# A minibinder interface on the molybdopterin synthase sulfur carrier subunit

An arginine stands on a helix beside a patch of nonpolar strand residues in the target, the molybdopterin synthase sulfur carrier subunit from an unclassified Candidatus Bathyarchaeota. An 88-residue minibinder against this surface was varied by script, each variant being compared with the parent, the best design up to that point. All structures and binding effects described here were computed by a predictive model, and none was measured in a laboratory.

Target sequence: MGKVKVKFFSHLRYATGMKETDMEIDDGEMLIKLIERLIQKFGSNFEDRIKDKETGTLAPFLIMVGQEEISSVNGDLNHRLSNGDVVSLLDPVGGG

Starting binder: GPLETVSRLIREVEDDKARAALLFVRAYFRLIREYGGGLSEERAEREFKIFLNDALDDIPEFAEYVEKNGLYDLLVELHMEVAREAAQ

Predicted complex (target, then binder):
Amino acid sequence: MGKVKVKFFSHLRYATGMKETDMEIDDGEMLIKLIERLIQKFGSNFEDRIKDKETGTLAPFLIMVGQEEISSVNGDLNHRLSNGDVVSLLDPVGGG
Amino acid sequence: GPLETVSRLIREVEDDKARAALLFVRAYFRLIREYGGGLSEERAEREFKIFLNDALDDIPEFAEYVEKNGLYDLLVELHMEVAREAAQ
């Protein structure tokens, strides 16, 4: 059982109403699982920013795990997280 | 080009937190290069400034670095070069 800090930038700050939140994770939990937990926590305002409504898959947005960038579209979303990781999320292409 | 310029700043900066912020800026440039071609110039500039201002607010060491070296306008101009190339 571990904990990560998730930071939100730009439109994701508005979608979640906060700059950051701590999230409990299982040790070695995959990044895609963390994204699913964030959708459950923050609901459709967050989901609508990070998913393509027509395909249901992730839209392009920026994910940083520490200093490592991971593409939301074609990156390794099975990347495993560790206790103390900082995950930064940004949607530079806000839908309005 | 813009990525080479940010990479040089990353190598030169001494503060680890300011360097991490520059790595985030470079990742932003890469995302816009690949997926930002549909943004108007006005929207591309507005969105980058929102991100940049958020990062400056969150990371005092980055804010100090940017202010001391006069880098705000340069970072915006580098981003706009990336955005224009993506739109071609």

In the starting model, binder helix 2 laid Phe24, Tyr28 and Leu31 across the target's nonpolar patch, while helix 3 brought Asp54 and Asp58 to that arginine, Arg13. Swaps always refer to the binder.

## Helix 2, the loop and the end of helix 3

The variant p.Tyr28Trp/p.Asp58Asn ranked far worse than the parent. The larger ring at 28 kept target Pro92 but lost Leu90, and Asn58 traded the salt bridge with target Arg13 for a hydrogen bond to Lys19. Either swap could have been responsible.

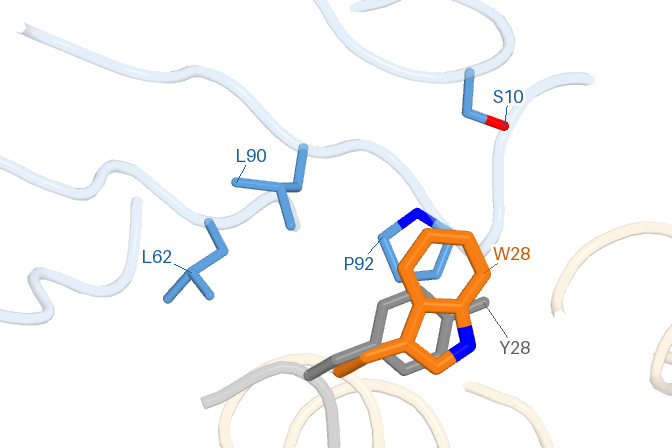
The p.Tyr28Trp swap near target Leu90 and Pro92, with the old side chain gray, the new one orange and target residues blue. Each close-up shows one of several predicted models, with close polar atoms joined by dashes; the text counts only contacts that most of the models share.

The swap p.Glu34Asp was predicted to be harmless, ranking about level, and was not kept. Neither acid at this helix 2 position made lasting contact with the target.

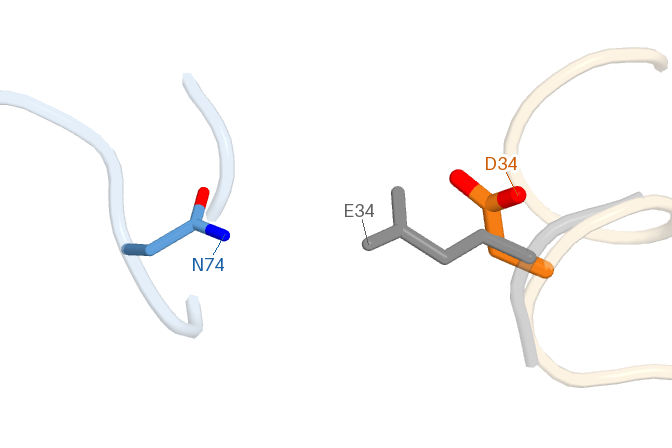
The p.Glu34Asp swap with target Asn74.

A large predicted loss followed p.Ala27Arg/p.Ile32Leu. On helix 2, Arg27 added a salt bridge to target Glu69, but Leu32 gave up the isoleucine's contact with target Pro92. Binder Asp58 also lost its bridge to target Arg13 and lay near the like-charged Glu20. The new ion pair apparently could not offset the rest.

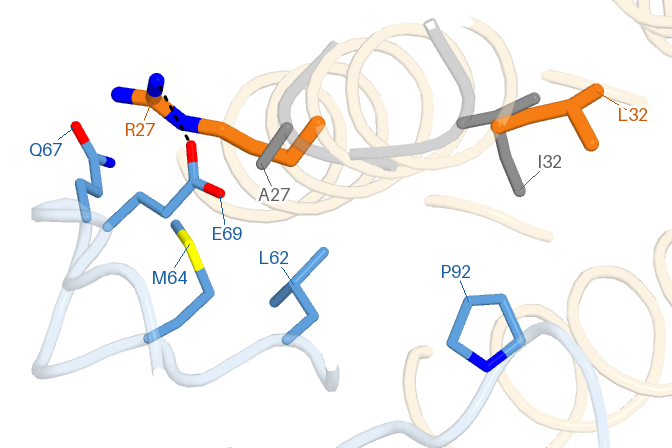
The p.Ala27Arg/p.Ile32Leu swaps beside target Leu62, Glu69 and Pro92.

With p.Asp58Ser, the design ranked better and became the parent. In place of a salt bridge, serine hydrogen-bonded to target Arg13, rested against Phe9 and made a backbone hydrogen bond to Lys7. Binder Asp57 took over the pairing with target Arg13, and binder Phe51 reached target Phe9. A small polar residue may have let helix 3 settle more closely.

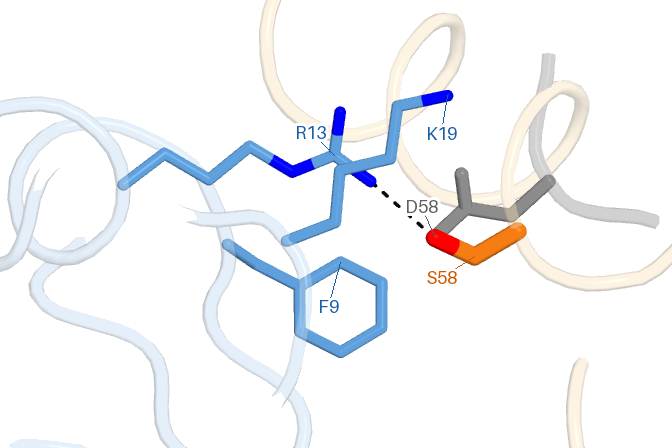
The p.Asp58Ser swap among target Phe9, Arg13 and Lys19.

The pair p.Asp16Asn/p.Leu39Phe left the ranking essentially unchanged and was not carried forward. On helix 2, Asn16 made a backbone hydrogen bond to target Gln67, which the aspartate had only grazed. In the loop, Phe39 met target Val93 just as leucine had.

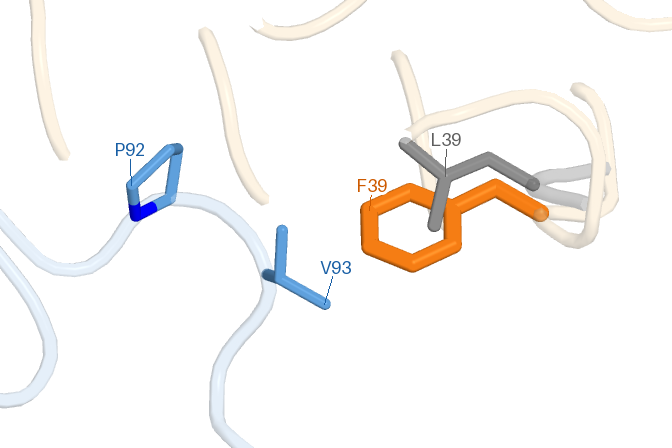
The p.Leu39Phe swap near target Pro92 and Val93.

## The target's central strands and His11

On helix 3, p.Phe51Tyr was predicted to be harmful. The ring still lay against target Phe9 and Leu90, but binder Ile50 and Asp54 lost their contacts with target Ser10. Fitting a hydroxyl into nonpolar surroundings may have nudged the helix.

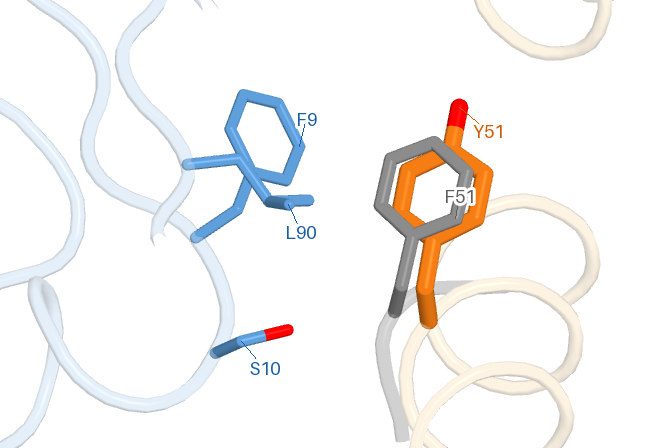
The p.Phe51Tyr swap with target Phe9, Ser10 and Leu90.

The variant p.Glu47Thr ranked worse. Glutamate had reached from helix 3 to lie against target His11 and hydrogen-bond to it. Threonine, probably too short to span the gap, held no consistent contact.

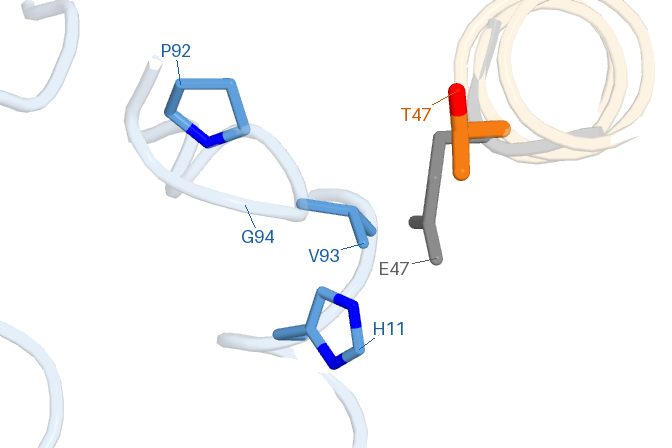
The p.Glu47Thr swap near target His11 and the Pro92 to Gly94 loop.

For p.Phe24Glu/p.Ile32Gln, the predicted loss was large. Binder Phe24 had covered target Phe9, Leu62, Met64, Ser88 and Leu90. Glutamate kept only Phe9 and Met64 of these, although it paired with target Lys7. Gln32 left target Pro92 and merely brushed Val93, and the binder shifted on the surface. A charge amid the nonpolar patch is a likely cause, though it was not tested alone.

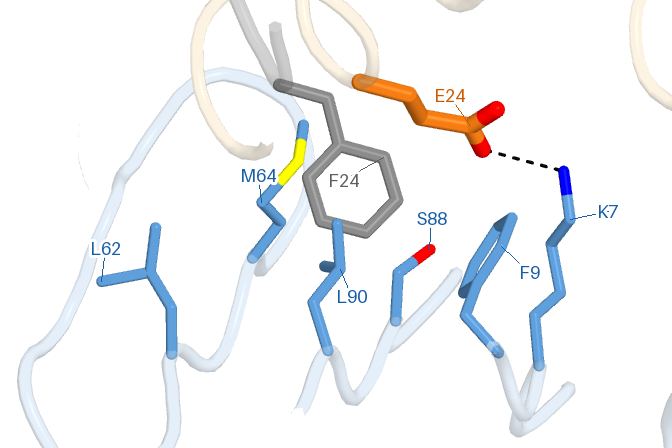
The p.Phe24Glu swap over target Lys7, Phe9, Leu62, Met64, Ser88 and Leu90.

The single swap p.Phe51Leu ranked far worse. Leucine retained target Leu90 but no longer reached Phe9, which suggests that hydrophobicity alone could not replace the span of the aromatic ring.

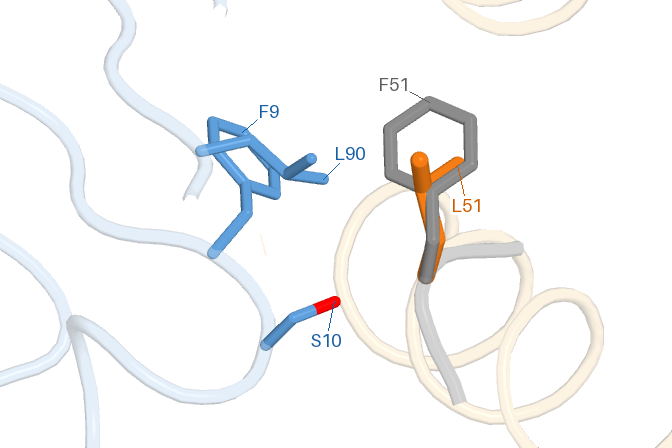
The p.Phe51Leu swap beside target Phe9 and Leu90.

## The basic patch and the surface around Leu62

The swap p.Asp57Asn was predicted to be very harmful. On helix 3, aspartate had formed salt bridges with target Arg13 and Lys19, whereas the amide found no stable partner. Binder Phe51 also slipped off target Phe9. Since aspartate and asparagine are nearly the same size, the missing charge is the natural explanation.

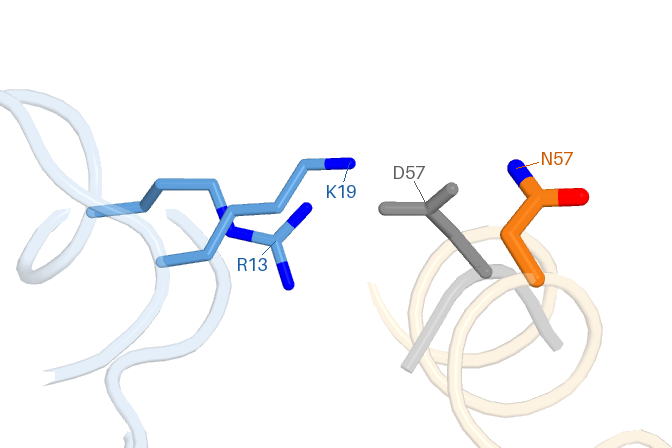
The p.Asp57Asn swap with target Arg13 and Lys19.

A predicted gain came with p.Leu23Ile/p.Leu31Phe, and both swaps entered the parent. Ile23 touched target Gln67 as leucine had. Leu31 had by then contacted only target Pro92, while phenylalanine spread over Pro60, Phe61, Leu62, Pro92 and Val93. Proline rings make good partners for aromatic faces, so this coverage plausibly helped, though the two swaps were not separated.

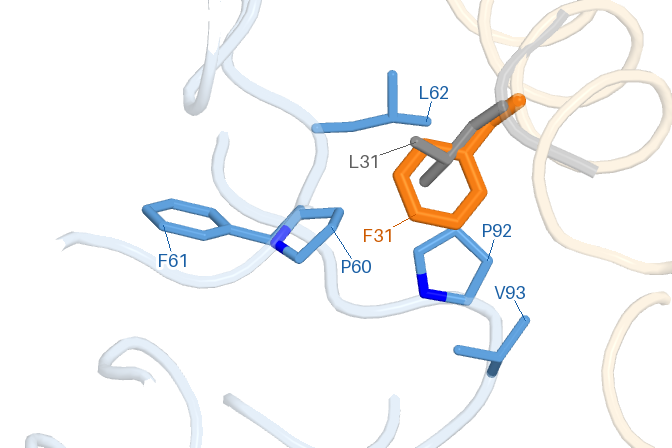
The p.Leu31Phe swap among target Pro60, Phe61, Leu62, Pro92 and Val93.

The variant p.Ile50Thr/p.Asp57Trp ranked worse. Thr50 lost the isoleucine's contact with target Ser10, and Trp57 offered nothing lasting in place of the bridges to target Arg13 and Lys19. This again fitted a preference for an acid at 57, although Thr50 may have contributed.

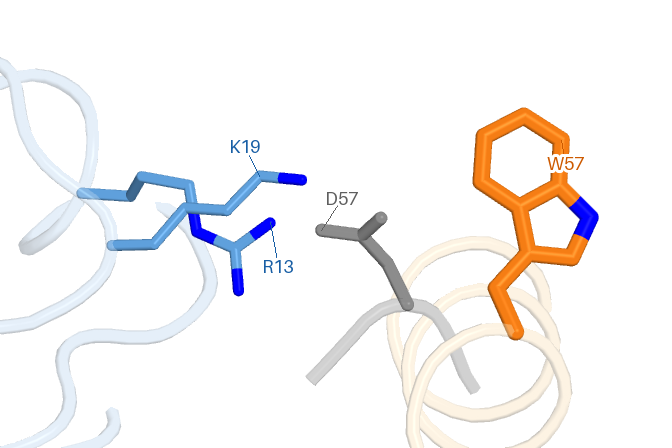
The p.Asp57Trp swap near target Arg13 and Lys19.

Together, p.Phe31Tyr/p.Asp54Glu were predicted to be harmless but no improvement, so the parent stayed. Tyr31 hydrogen-bonded to the backbone of target Pro60 while losing Phe61 and Val93. Glu54 preserved the salt bridge to target Arg13 and the bond to the Ser10 backbone, but binder Asp57 and Ser58 let go of that arginine. With new helix 2 contacts at target Gln67, the changes may have cancelled out.

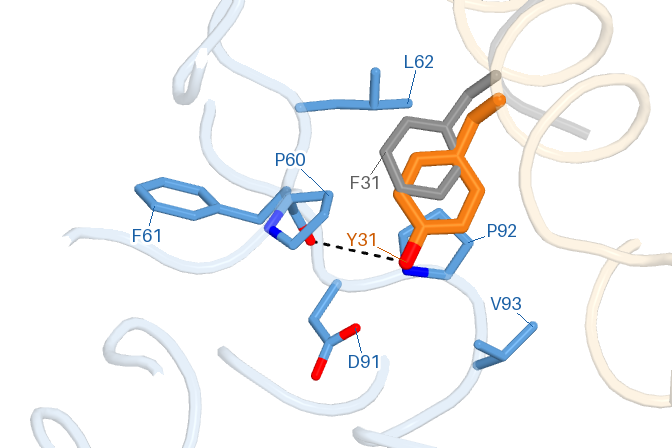
The p.Phe31Tyr swap with target Pro60, Phe61, Leu62, Pro92 and Val93.

The combination p.Phe24Val/p.Leu39Trp brought a large predicted loss. Of the broad surface under Phe24, valine reached only target Met64. Trp39 leaned on target Pro92 and Val93, where leucine had scarcely made contact, but extra packing at the rim seemingly could not replace the central ring.

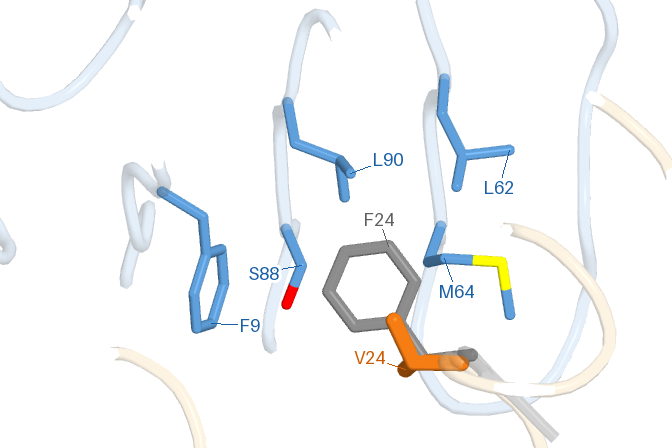
The p.Phe24Val swap over target Phe9, Leu62, Met64, Ser88 and Leu90.

With p.Asp54Gly/p.Asp57Glu, the design ranked far worse. Glu57 maintained the bridges to target Arg13 and Lys19. Gly54 kept just a backbone hydrogen bond to target Arg13, losing the salt bridge, the packing and the bond to target Ser10. Glycine also tends to weaken helices, making it the likelier cause.

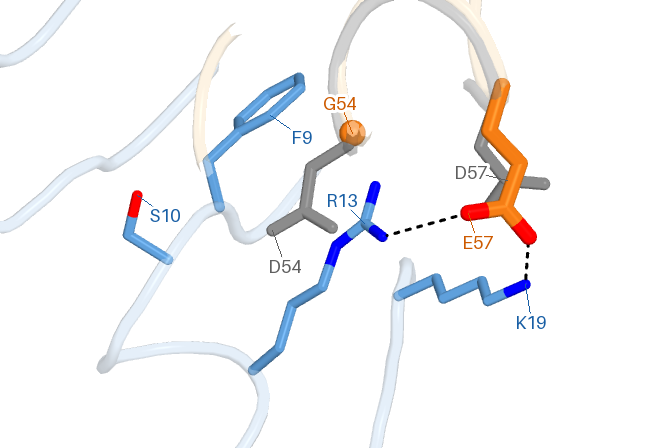
The p.Asp54Gly/p.Asp57Glu swaps beside target Ser10, Arg13 and Lys19.

## The target's Gln67 loop and Phe9

The pair p.Arg19Leu/p.Gly36Pro was predicted to be helpful and was carried forward. On helix 2, Leu19 settled against target Gln67, which arginine had only skimmed. Loop position 36 had no persistent target contact before or after, but neighbouring Tyr35 moved from target Pro60 to Val93. Closer packing, a stiffer loop or both could account for the gain.

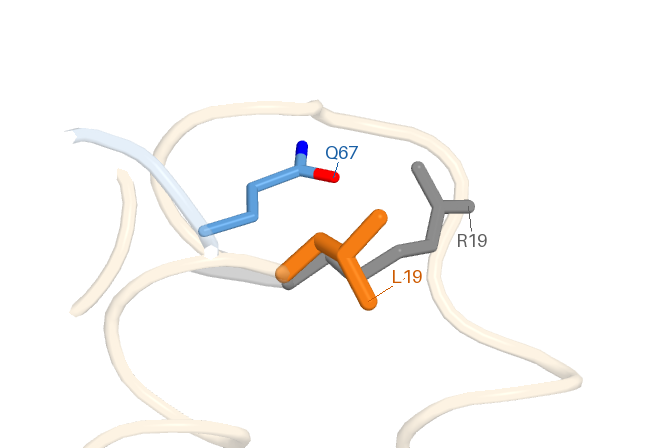
The p.Arg19Leu swap next to target Gln67.

The swap p.Ala20Arg ranked worse. Arginine contacted target Gln67 as alanine had, but binder Leu19 came away from that residue and binder Ile23 from target Met64. The long side chain may have crowded this end of helix 2.

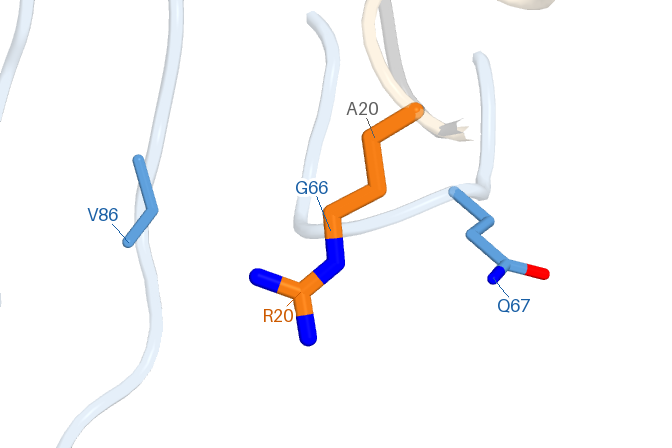
The p.Ala20Arg swap near target Gly66, Gln67 and Val86.

The variant p.Phe51Ile/p.Ala55Leu was predicted to be very harmful. Ile51, like leucine before it, held target Leu90 and lost Phe9. Leu55 pressed on target Phe9, which alanine had hardly reached, yet binder Phe24 lost target Ser88 and binder Phe31 lost target Leu62. Bulk one helical turn away apparently did not substitute for the ring.

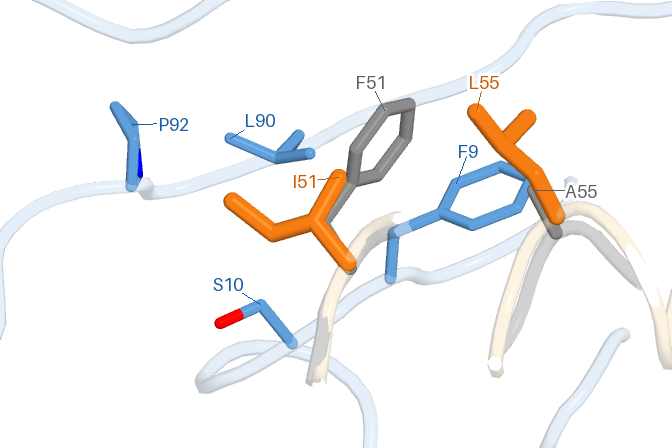
The p.Phe51Ile/p.Ala55Leu swaps with target Phe9, Ser10, Leu90 and Pro92.

## The interface as a whole

The best design carried p.Arg19Leu/p.Leu23Ile/p.Leu31Phe/p.Gly36Pro/p.Asp58Ser. It ranked far better than the start, and its interface was predicted with confidence.

Final binder: GPLETVSRLIREVEDDKALAALIFVRAYFRFIREYPGGLSEERAEREFKIFLNDALDSIPEFAEYVEKNGLYDLLVELHMEVAREAAQ

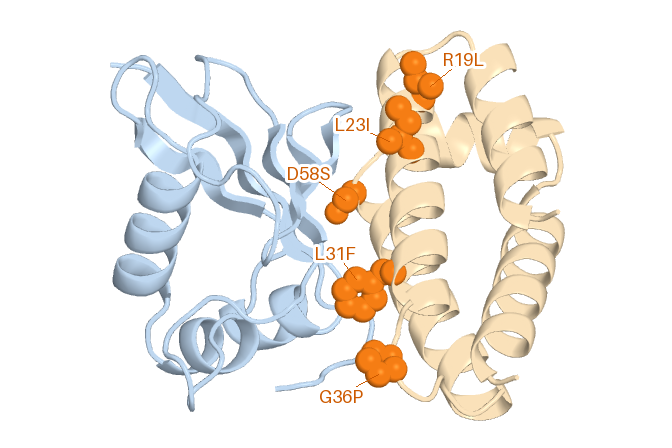
The final complex, with the target pale blue, the binder pale orange and side chains that differ from the start as orange spheres.

The predictions favored an aromatic centre on the binder: Phe24 over the target's nonpolar strands, Phe51 spanning target Phe9 and Leu90, Tyr28 against target Leu90 and Pro92, and phenylalanine, or perhaps tyrosine, at 31 between target Pro60 and Pro92. Along helix 3 they favored acids, with Glu47 reaching target His11, Asp54 engaging target Ser10 and Arg13, and Asp57 bridging target Arg13 and Lys19, followed by a small polar serine at 58. Near target Gln67, the preferred binder had nonpolar Leu19 and Ile23 around a small Ala20.

The changes to avoid, by these predictions, were replacing the rings at binder positions 24 and 51 with smaller or more polar groups, removing the acids at 47, 54 or 57, and putting a long charged residue at 20. New contacts at the rim did not rescue variants that had lost the central packing.